A minibinder against the CRISPR protein Cmr5

The surface this binder covers is built mostly from helices, with aromatic and aliphatic side chains lying among threonines and charged residues. It belongs to Cmr5, a CRISPR type III-B/RAMP module-associated protein from Cyanophyceae. The binder is a 66-residue miniprotein that meets it with two helices and their connecting loop.

Target sequence: MTFDPRTIATPVYEALSGLRTQYNNQDARLKEQKSQAVELYTYLSTWGIMRLKAEETALSQDGKKDVVKKYFACLEQLSEIKNLANSDGLKTLKTLGTDEYLGLTGLGLTVAQEFSFWANAIYHDIKGE

Starting binder sequence: SPEEERERLRQYFEEVDEIMEDDIGLLREVAENNKSPEKRAQAASKVAVHSAGHAIILREAEEALS

Backbone model:
């Protein structure tokens, strides 16, 4: 079954729009958010989803953390995998069945493409890094 | 302090190494043993790319902690 593109686009748009509204006028944080969101697809295709989840707590830049947290919230919603977005997410990833892990990796790349698209639209006036 | 930063970097790279080994291990299991040729090919492609990334991380860790 083919995913309806609007099914993935809507939660991603809402996540990034919400971040933009919440942190309005915090230019440094918004730049960090844009930078992370634009780079998500390349990051995931190179390093994998498990490393991205580990980065959620390790990142020192708050704006990048914002986006990674929203990314996993969106991914949890779309995949319906419980305990992916919370602090147990790494454990969840390590214990998925291998077919589920491959499928989640694929969905994760599709969601990341939406993040990059909407980041360029929503943060169009923010100079990226 | 410089010592705290070096220890933080060491811990970071150790965690990343273990995480990437786990990621690659799950994908390699599919690539080697899955009944579906399509899934084996998809997983093998990701193993190749992620393994190349893992090698880069190991080199960066060696340089940063040397």
């Amino acid at each position: 079954m083919t995913f309806d593109p609007r099914t993935i686009a809507t939660p991603v748009y809402e996540a990034l729009s919400g971040l933009r509204t919440q942190y309005n006028n915090q230019d440094a944080r918004l730049k960090e958010q844009k930078s992370q969101a634009v780079e998500l697809y390349t990051y995931l295709s190179t390093w994998g989803i498990m490393r991205l989840k580990a980065e959620e707590t390790a990142l020192s830049q708050d704006g990048k953390k914002d986006v990674v947290k929203k990314y996993f919230a969106c991914l949890e919603q779309l995949s319906e995998i419980k305990n992916l977005a919370n602090s147990d997410g790494l454990k969840t990833l390590k214990t998925l069945g291998t077919d589920e892990y491959l499928g989640l990796t694929g969905l994760g790349l599709t969601v990341a493409q939406e993040f990059s698209f909407w980041a360029n639209a929503i943060y169009h006036d923010i100079k990226g890094e | 302090s410089p010592e705290e930063e070096r220890e933080r970097l060491r811990q970071y790279f150790e965690e990343v190494d273990e995480i990437m080994e786990d990621d690659i291990g799950l994908l390699r299991e599919v690539a080697e043993n899955n009944k579906s040729p399509e899934k084996r090919a998809q997983a093998a492609s990701k193993v190749a790319v992620h393994s190349a990334g893992h090698a880069i991380i190991l080199r960066e860790a060696e340089e940063a902690l040397s």

Every structure here is predicted, and every verdict on binding is computed from those structures rather than measured.

At the start, the binder's first helix runs from target E55, R51, W47 and M50 across to K94, T98, Y101 and L102. Its loop reaches target D99, and its second helix returns over L102 and T105 toward W47. Each trial mutates the template, meaning the best design so far, and is compared with it. Mutations are carried forward only when the variant comes out ahead.

Trial 1. I19L, in the first helix, is predicted to be tolerated, and the template stays as it is. Binder I19 rests against target M50 and R51, whereas leucine keeps M50 and trades R51 for L90. The two side chains are equally large and differ in where they branch, so one nonpolar contact plausibly makes up for the other.

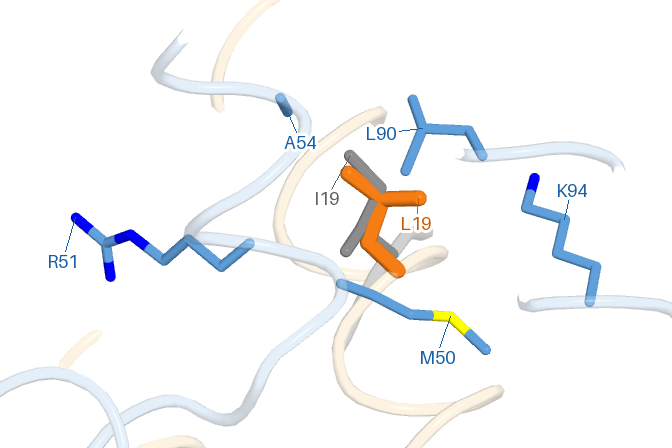
I19L, with the old side chain in gray, the new one in orange, and target M50, R51, A54, L90 and K94 in blue. Dashes in these pictures mark polar contacts in a single prediction; some don't hold up in repeat predictions, and the text doesn't count them.

Trial 2. With L26F and Q42H together, computed binding goes down sharply. In the template, binder L26 on the first helix lies against target Y101, and Q42 on the second meets target L102. The variant cannot be placed reliably on the target, so its contacts are unknown. A rigid ring may fit poorly at either site, but the pair does not reveal which mutation is responsible.

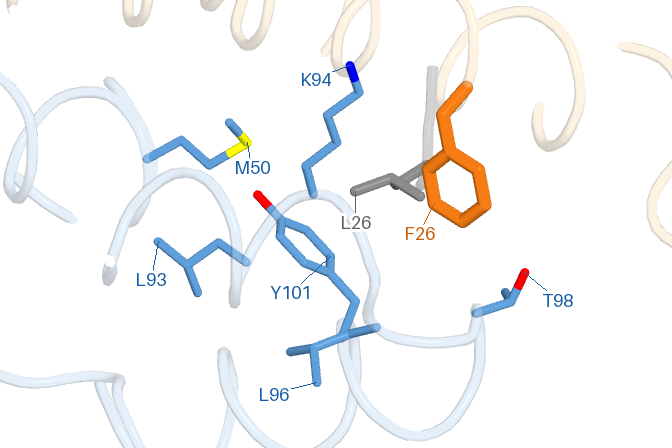
L26F, shown with target M50, K94, T98, Y101 and their neighbours.

Trial 3. V16W is predicted to be severely damaging. Binder V16, in the first helix, sits against target R51, whose long side chain offers a nonpolar stem as well as a charged tip. With tryptophan there is no dependable model of the complex. A likely reading is that the space suits a compact side chain and cannot take an indole ring.

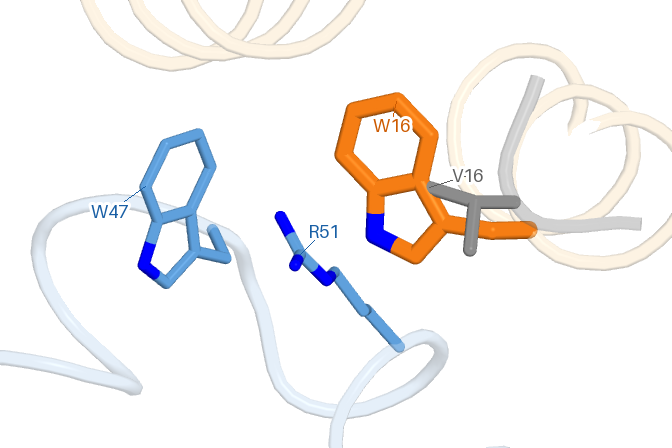
V16W beside target W47 and R51, with the variant laid onto the template's pose.

Trial 4. Y12F and V30A, both in the first helix, leave computed binding about level. Phenylalanine lacks the hydroxyl with which binder Y12 hydrogen-bonds to target E55, and it makes no lasting contact. Where binder V30 presses on target T98, alanine only grazes T98 and L102. Meanwhile binder A43 gains a contact with L102, which may offset those losses.

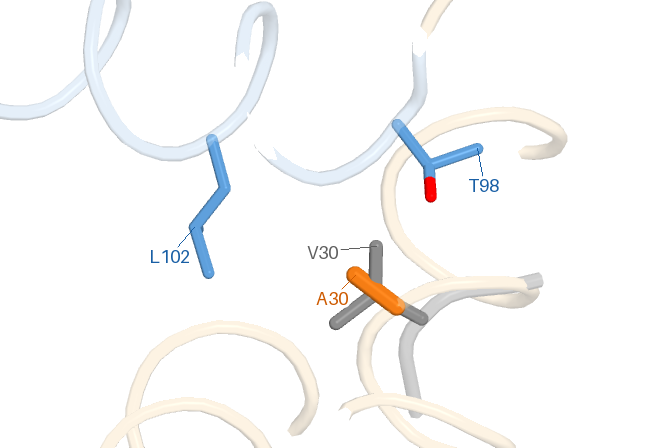
V30A next to target T98 and L102.

Trial 5. The pair I19A and I57L comes out ahead in the prediction, and both mutations enter the template. Binder A19 keeps target M50 but gives up R51. On the second helix, I57 lies against target W47 and R51, whereas leucine only brushes R51. The gains appear elsewhere: binder Y12 meets target A58, binder E18 forms a salt bridge with target K94, and binder I56 reaches target W47. The helices may be settling a little differently, though neither mutation can be credited alone.

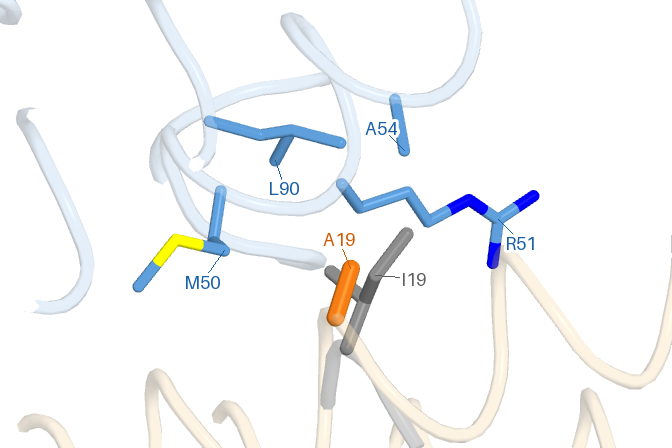
I19A among target M50, R51, A54 and L90.

Trial 6. L27R is predicted to impair binding greatly. Binder L27, on the first helix, leans on the ring of target Y101, and the arginine variant has no trustworthy bound arrangement. Burying a charged group without a partner is costly, and that cost, together with arginine's extra length, could explain the result.

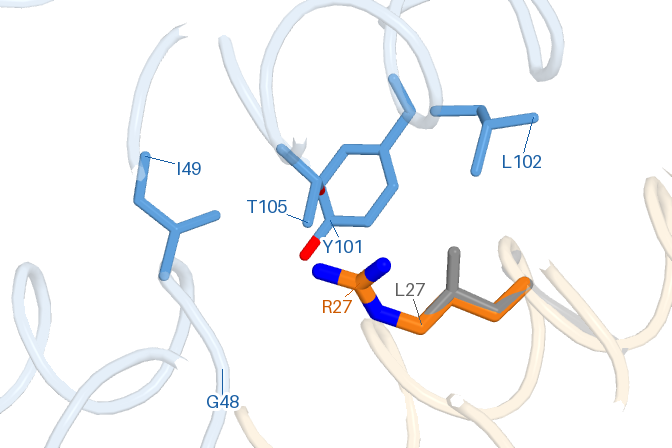
L27R superposed on the template's pose, near target G48, I49, Y101, L102 and T105.

Trial 7. Combining L26I with L27G puts the variant far behind in the prediction. Both binder leucines contact target Y101 in the template, and without them no convincing complex emerges. Glycine removes a side chain and tends to loosen a helix, while isoleucine moves a branch close to the backbone. Either change could disturb the packing around Y101.

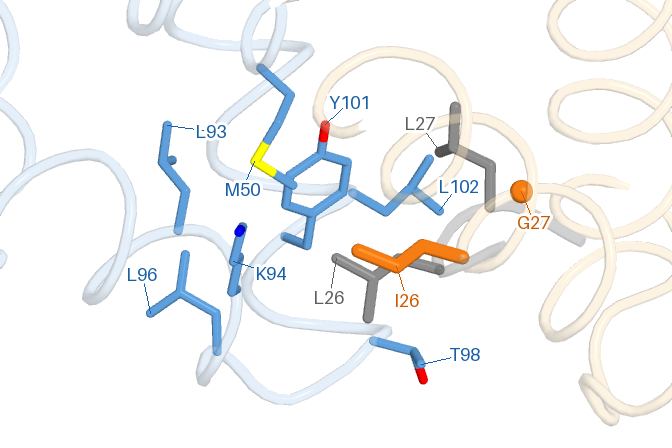
L26I and L27G with target residues including M50, T98, Y101 and L102.

Trial 8. Y12L and E18F together send computed binding steeply down. Binder Y12 hydrogen-bonds to target E55 and lies against E55 and A58, while binder E18, further along the first helix, pairs with target K94. Neither replacement can make those polar interactions, and the variant's position on the target is uncertain. Trial 4 tolerates losing the E55 bond in an earlier template, so that loss alone may not be the explanation.

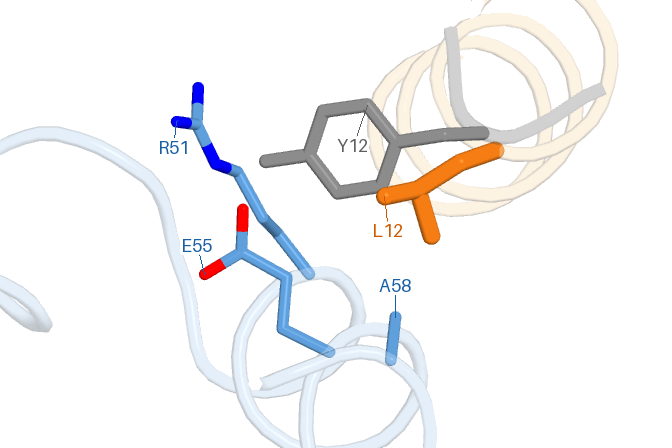
Y12L overlaid on the template's pose, with target R51, E55 and A58.

Trial 9. E18Q with L57V makes little difference to predicted binding. Neutral glutamine loses the salt bridge to target K94 and finds no regular partner. Valine at binder position 57 exchanges a faint touch on target R51 for packing against W47, while binder I56 loses its own W47 contact. The E18 salt bridge therefore looks dispensable here, and one aliphatic residue seems to stand in for another at W47.

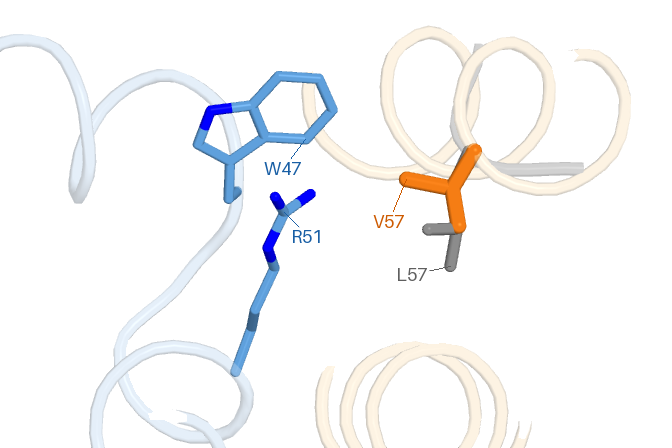
L57V beside target W47 and R51.

Trial 10. Q42E is predicted to improve binding and joins the template. Binder Q42, in the second helix, only skims target L102 at this stage, whereas glutamate rests against it. The two side chains are nearly the same shape, and the new charge forms no salt bridge with the target. Closer packing may contribute, but the contacts do not explain why glutamate achieves it.

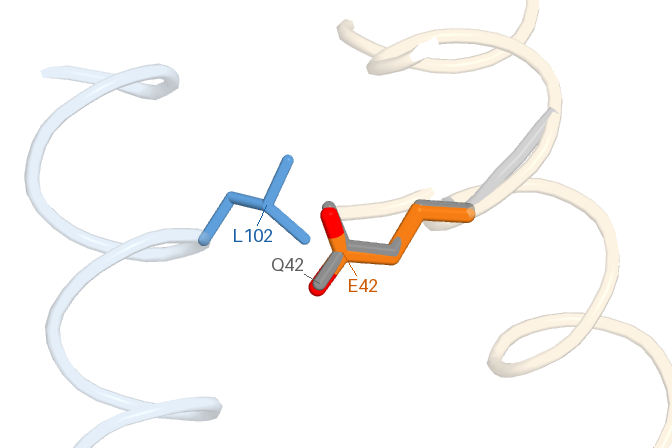
Q42E next to target L102.

Trial 11. With K46Y, computed binding goes up, and the mutation is carried forward. Binder K46, one turn further along the second helix, contacts target L102 and T105. Tyrosine keeps both and extends to target L109, while binder L27 regains its contact with L102. A broad aromatic ring probably covers this leucine-rich face of the target helix better than a flexible, charged lysine.

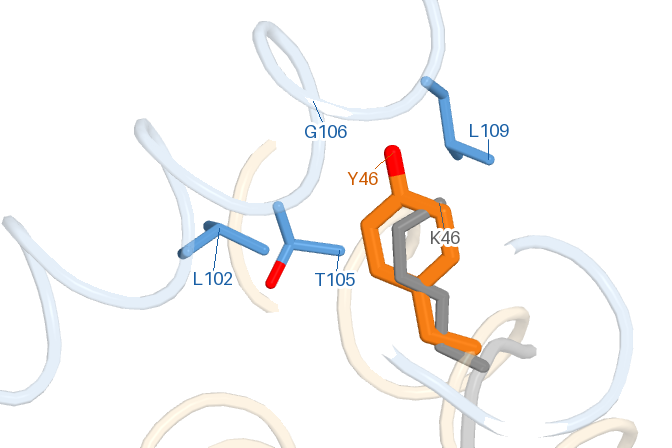
K46Y with target L102, T105, G106 and L109.

Trial 12. L27M comes out behind in the prediction, so leucine stays. Methionine retains target Y101 and L102 and adds T105. Binder D23 also gains target M50, and binder H50 gains packing against target S45 and a hydrogen bond to the T46 backbone. However, binder V30 loses L102, and binder Y46 loses both L102 and L109. The packing surrendered on these target leucines apparently matters more than what is added.

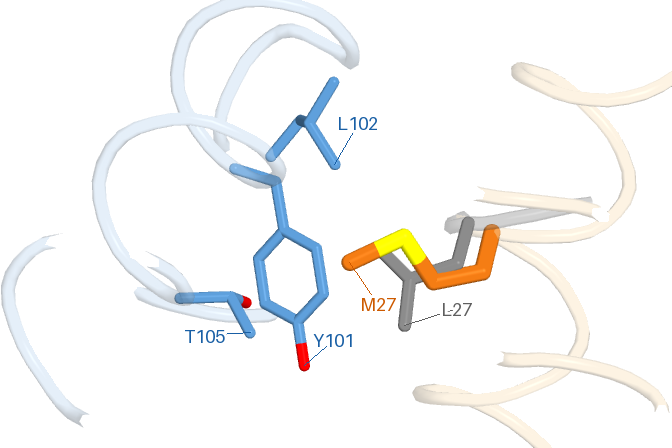
L27M beside target Y101, L102 and T105.

Trial 13. E42L is predicted to be tolerated, with no advantage over the template. Leucine lies against target L102 as glutamate does, although binder H50 loses its hydrogen bond to the backbone of target S45. Since a hydrocarbon side chain does about as well as an acidic one, contact with L102 seems more relevant here than negative charge.

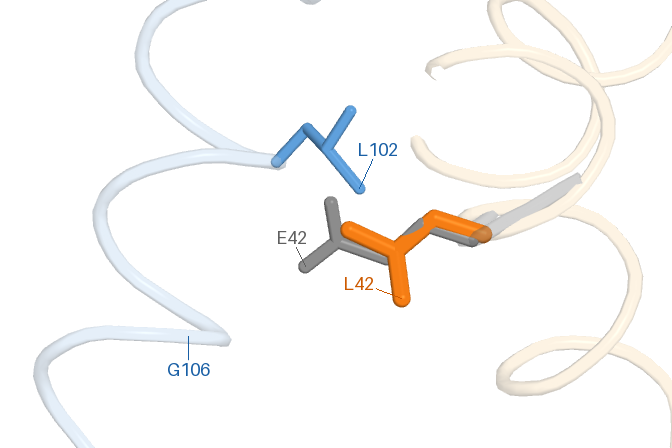
E42L with target L102 and G106.

Trial 14. After L26K, computed binding is essentially unchanged. Lysine preserves the leucine's contact with target Y101, adds M50, K94 and T98, and hydrogen-bonds to the target backbone at K94 and L96. Its methylene chain can evidently substitute for leucine while its amine reaches carbonyl oxygens. The cost of stripping water from that amine may cancel the benefit of the added contacts.

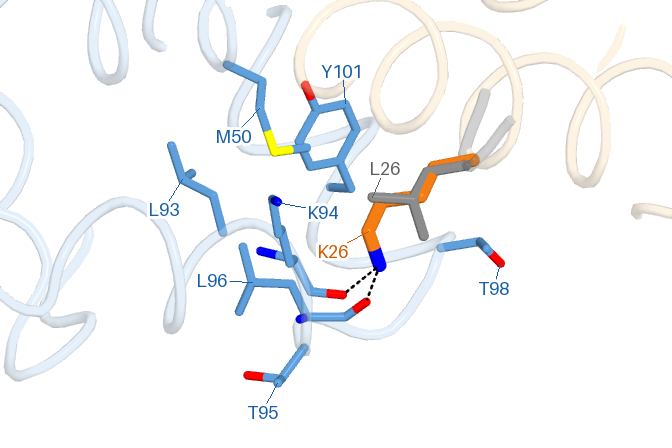
L26K among target residues including M50, K94, L96, T98 and Y101.

Trial 15. D23E paired with L26D is predicted to be highly damaging. Binder D23, in the first helix, both hydrogen-bonds to target Y101 and presses against it, and binder L26 touches the same tyrosine. The variant yields no reliable docked structure. A longer acid at 23 could misalign the hydrogen bond, and a short one at 26 offers neither the nonpolar reach of leucine nor that of lysine. Their effects cannot be separated.

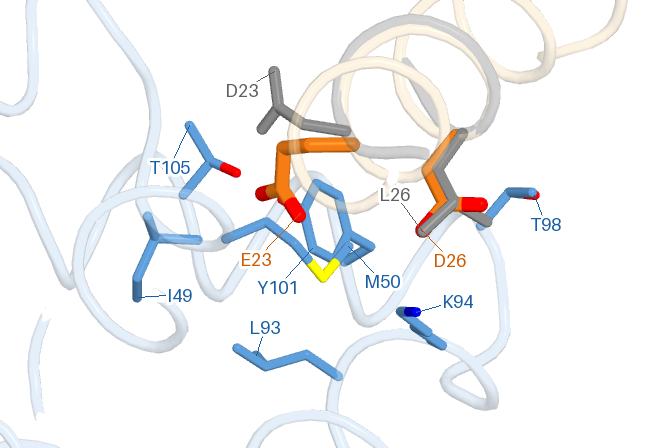
D23E and L26D laid onto the template's pose, with target residues including M50, K94, T98 and Y101.

Trial 16. E15H comes out level with the template in the prediction. Binder E15, in the first helix, hardly reaches target A54, whereas histidine sits against it and hydrogen-bonds to its backbone. Such a bond may merely replace one to water, which would explain why closer contact brings no clear gain.

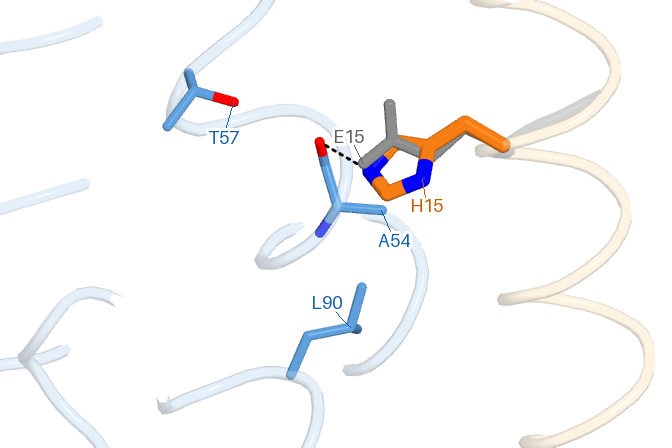
E15H near target A54, T57 and L90.

Trial 17. E29D has no appreciable effect on computed binding. Binder E29, late in the first helix, contacts target T98, and aspartate does likewise. The charge and the partner are both conserved, so glutamate's additional methylene appears unnecessary.

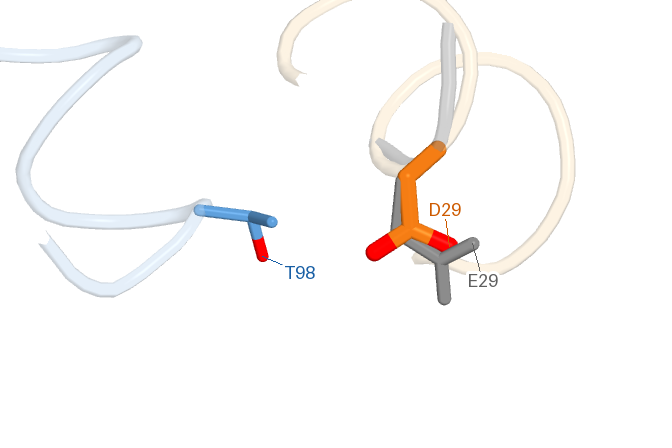
E29D beside target T98.

Trial 18. E15V and D23L together are predicted to impair binding severely. In the template, binder E15 makes only glancing contact with target A54, while binder D23 is hydrogen-bonded and packed against target Y101. The variant has no well-defined placement. Leucine cannot supply that bond, and position 15 accepts histidine, so suspicion falls on D23L, although it is not tested alone.

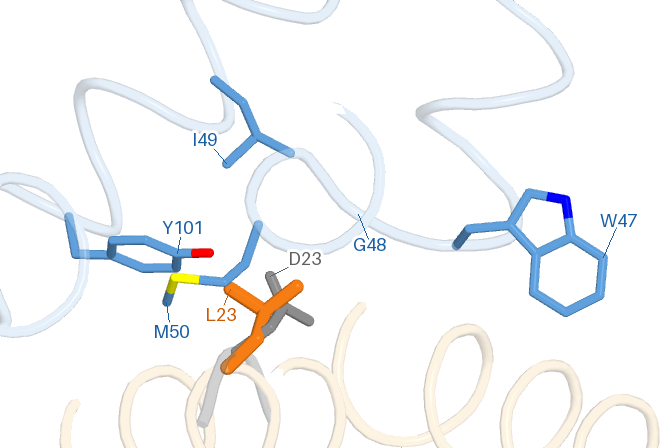
D23L superposed on the template's pose, with target W47, G48, I49, M50 and Y101.

Trial 19. E42K and V49T, both in the second helix, are predicted to be neutral as a pair and are not kept. Lysine maintains the contact with target L102 despite the reversed charge. Binder V49 scarcely meets target S45 and T46, whereas threonine hydrogen-bonds to the S45 backbone. Binder H50 loses its own bond to that backbone and its contact with target W47, so the changes may roughly balance.

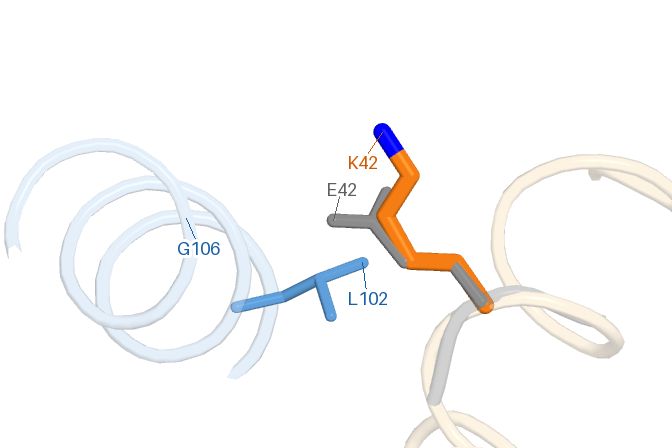
E42K with target L102 and G106.

The best design overall is the template established in trial 11, carrying I19A, Q42E, K46Y and I57L. It comes out far ahead of the starting design in the prediction, and its interface is modelled with confidence.

Final binder sequence: SPEEERERLRQYFEEVDEAMEDDIGLLREVAENNKSPEKRAEAASYVAVHSAGHAILLREAEEALS

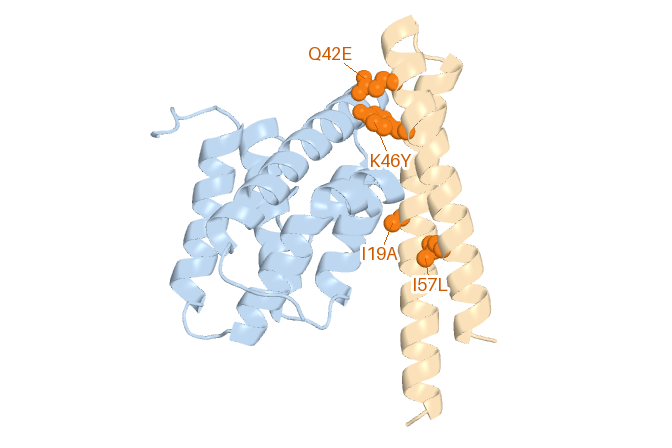
The whole final complex, with the target in pale blue, the binder in pale orange, and the side chains changed by I19A, Q42E, K46Y and I57L as orange spheres.

The predictions favor a binder that closely covers target Y101, L102, T105 and L109. That means leucine at binder position 27 and tyrosine at 46, with aspartate retained at 23 to hydrogen-bond to Y101. Position 26 accepts leucine or lysine, both of which can lay a nonpolar stretch against that tyrosine. At 42, glutamate is preferred to glutamine, but leucine, or lysine alongside V49T, also contacts L102 and fares similarly.

Around target W47, M50 and R51, the predictions favor keeping the compact valine at binder position 16 and combining alanine at 19 with leucine at 57. Polar contacts complete the modelled interface: binder Y12 meets target E55, binder E18 and D22 meet target K94, and binder N34 and K39 meet target D99. Binder positions 15 and 29 allow some variation.

The single mutations to avoid are tryptophan at 16, arginine at 27 and, less severely, methionine at 27. The pairs L26F with Q42H, L26I with L27G, and Y12L with E18F are also strongly disfavored, as are both pairs that replace D23, though individual blame remains uncertain. Added contacts do not by themselves raise computed binding, and they appear to be a poor trade when they cost packing on target L102 and L109.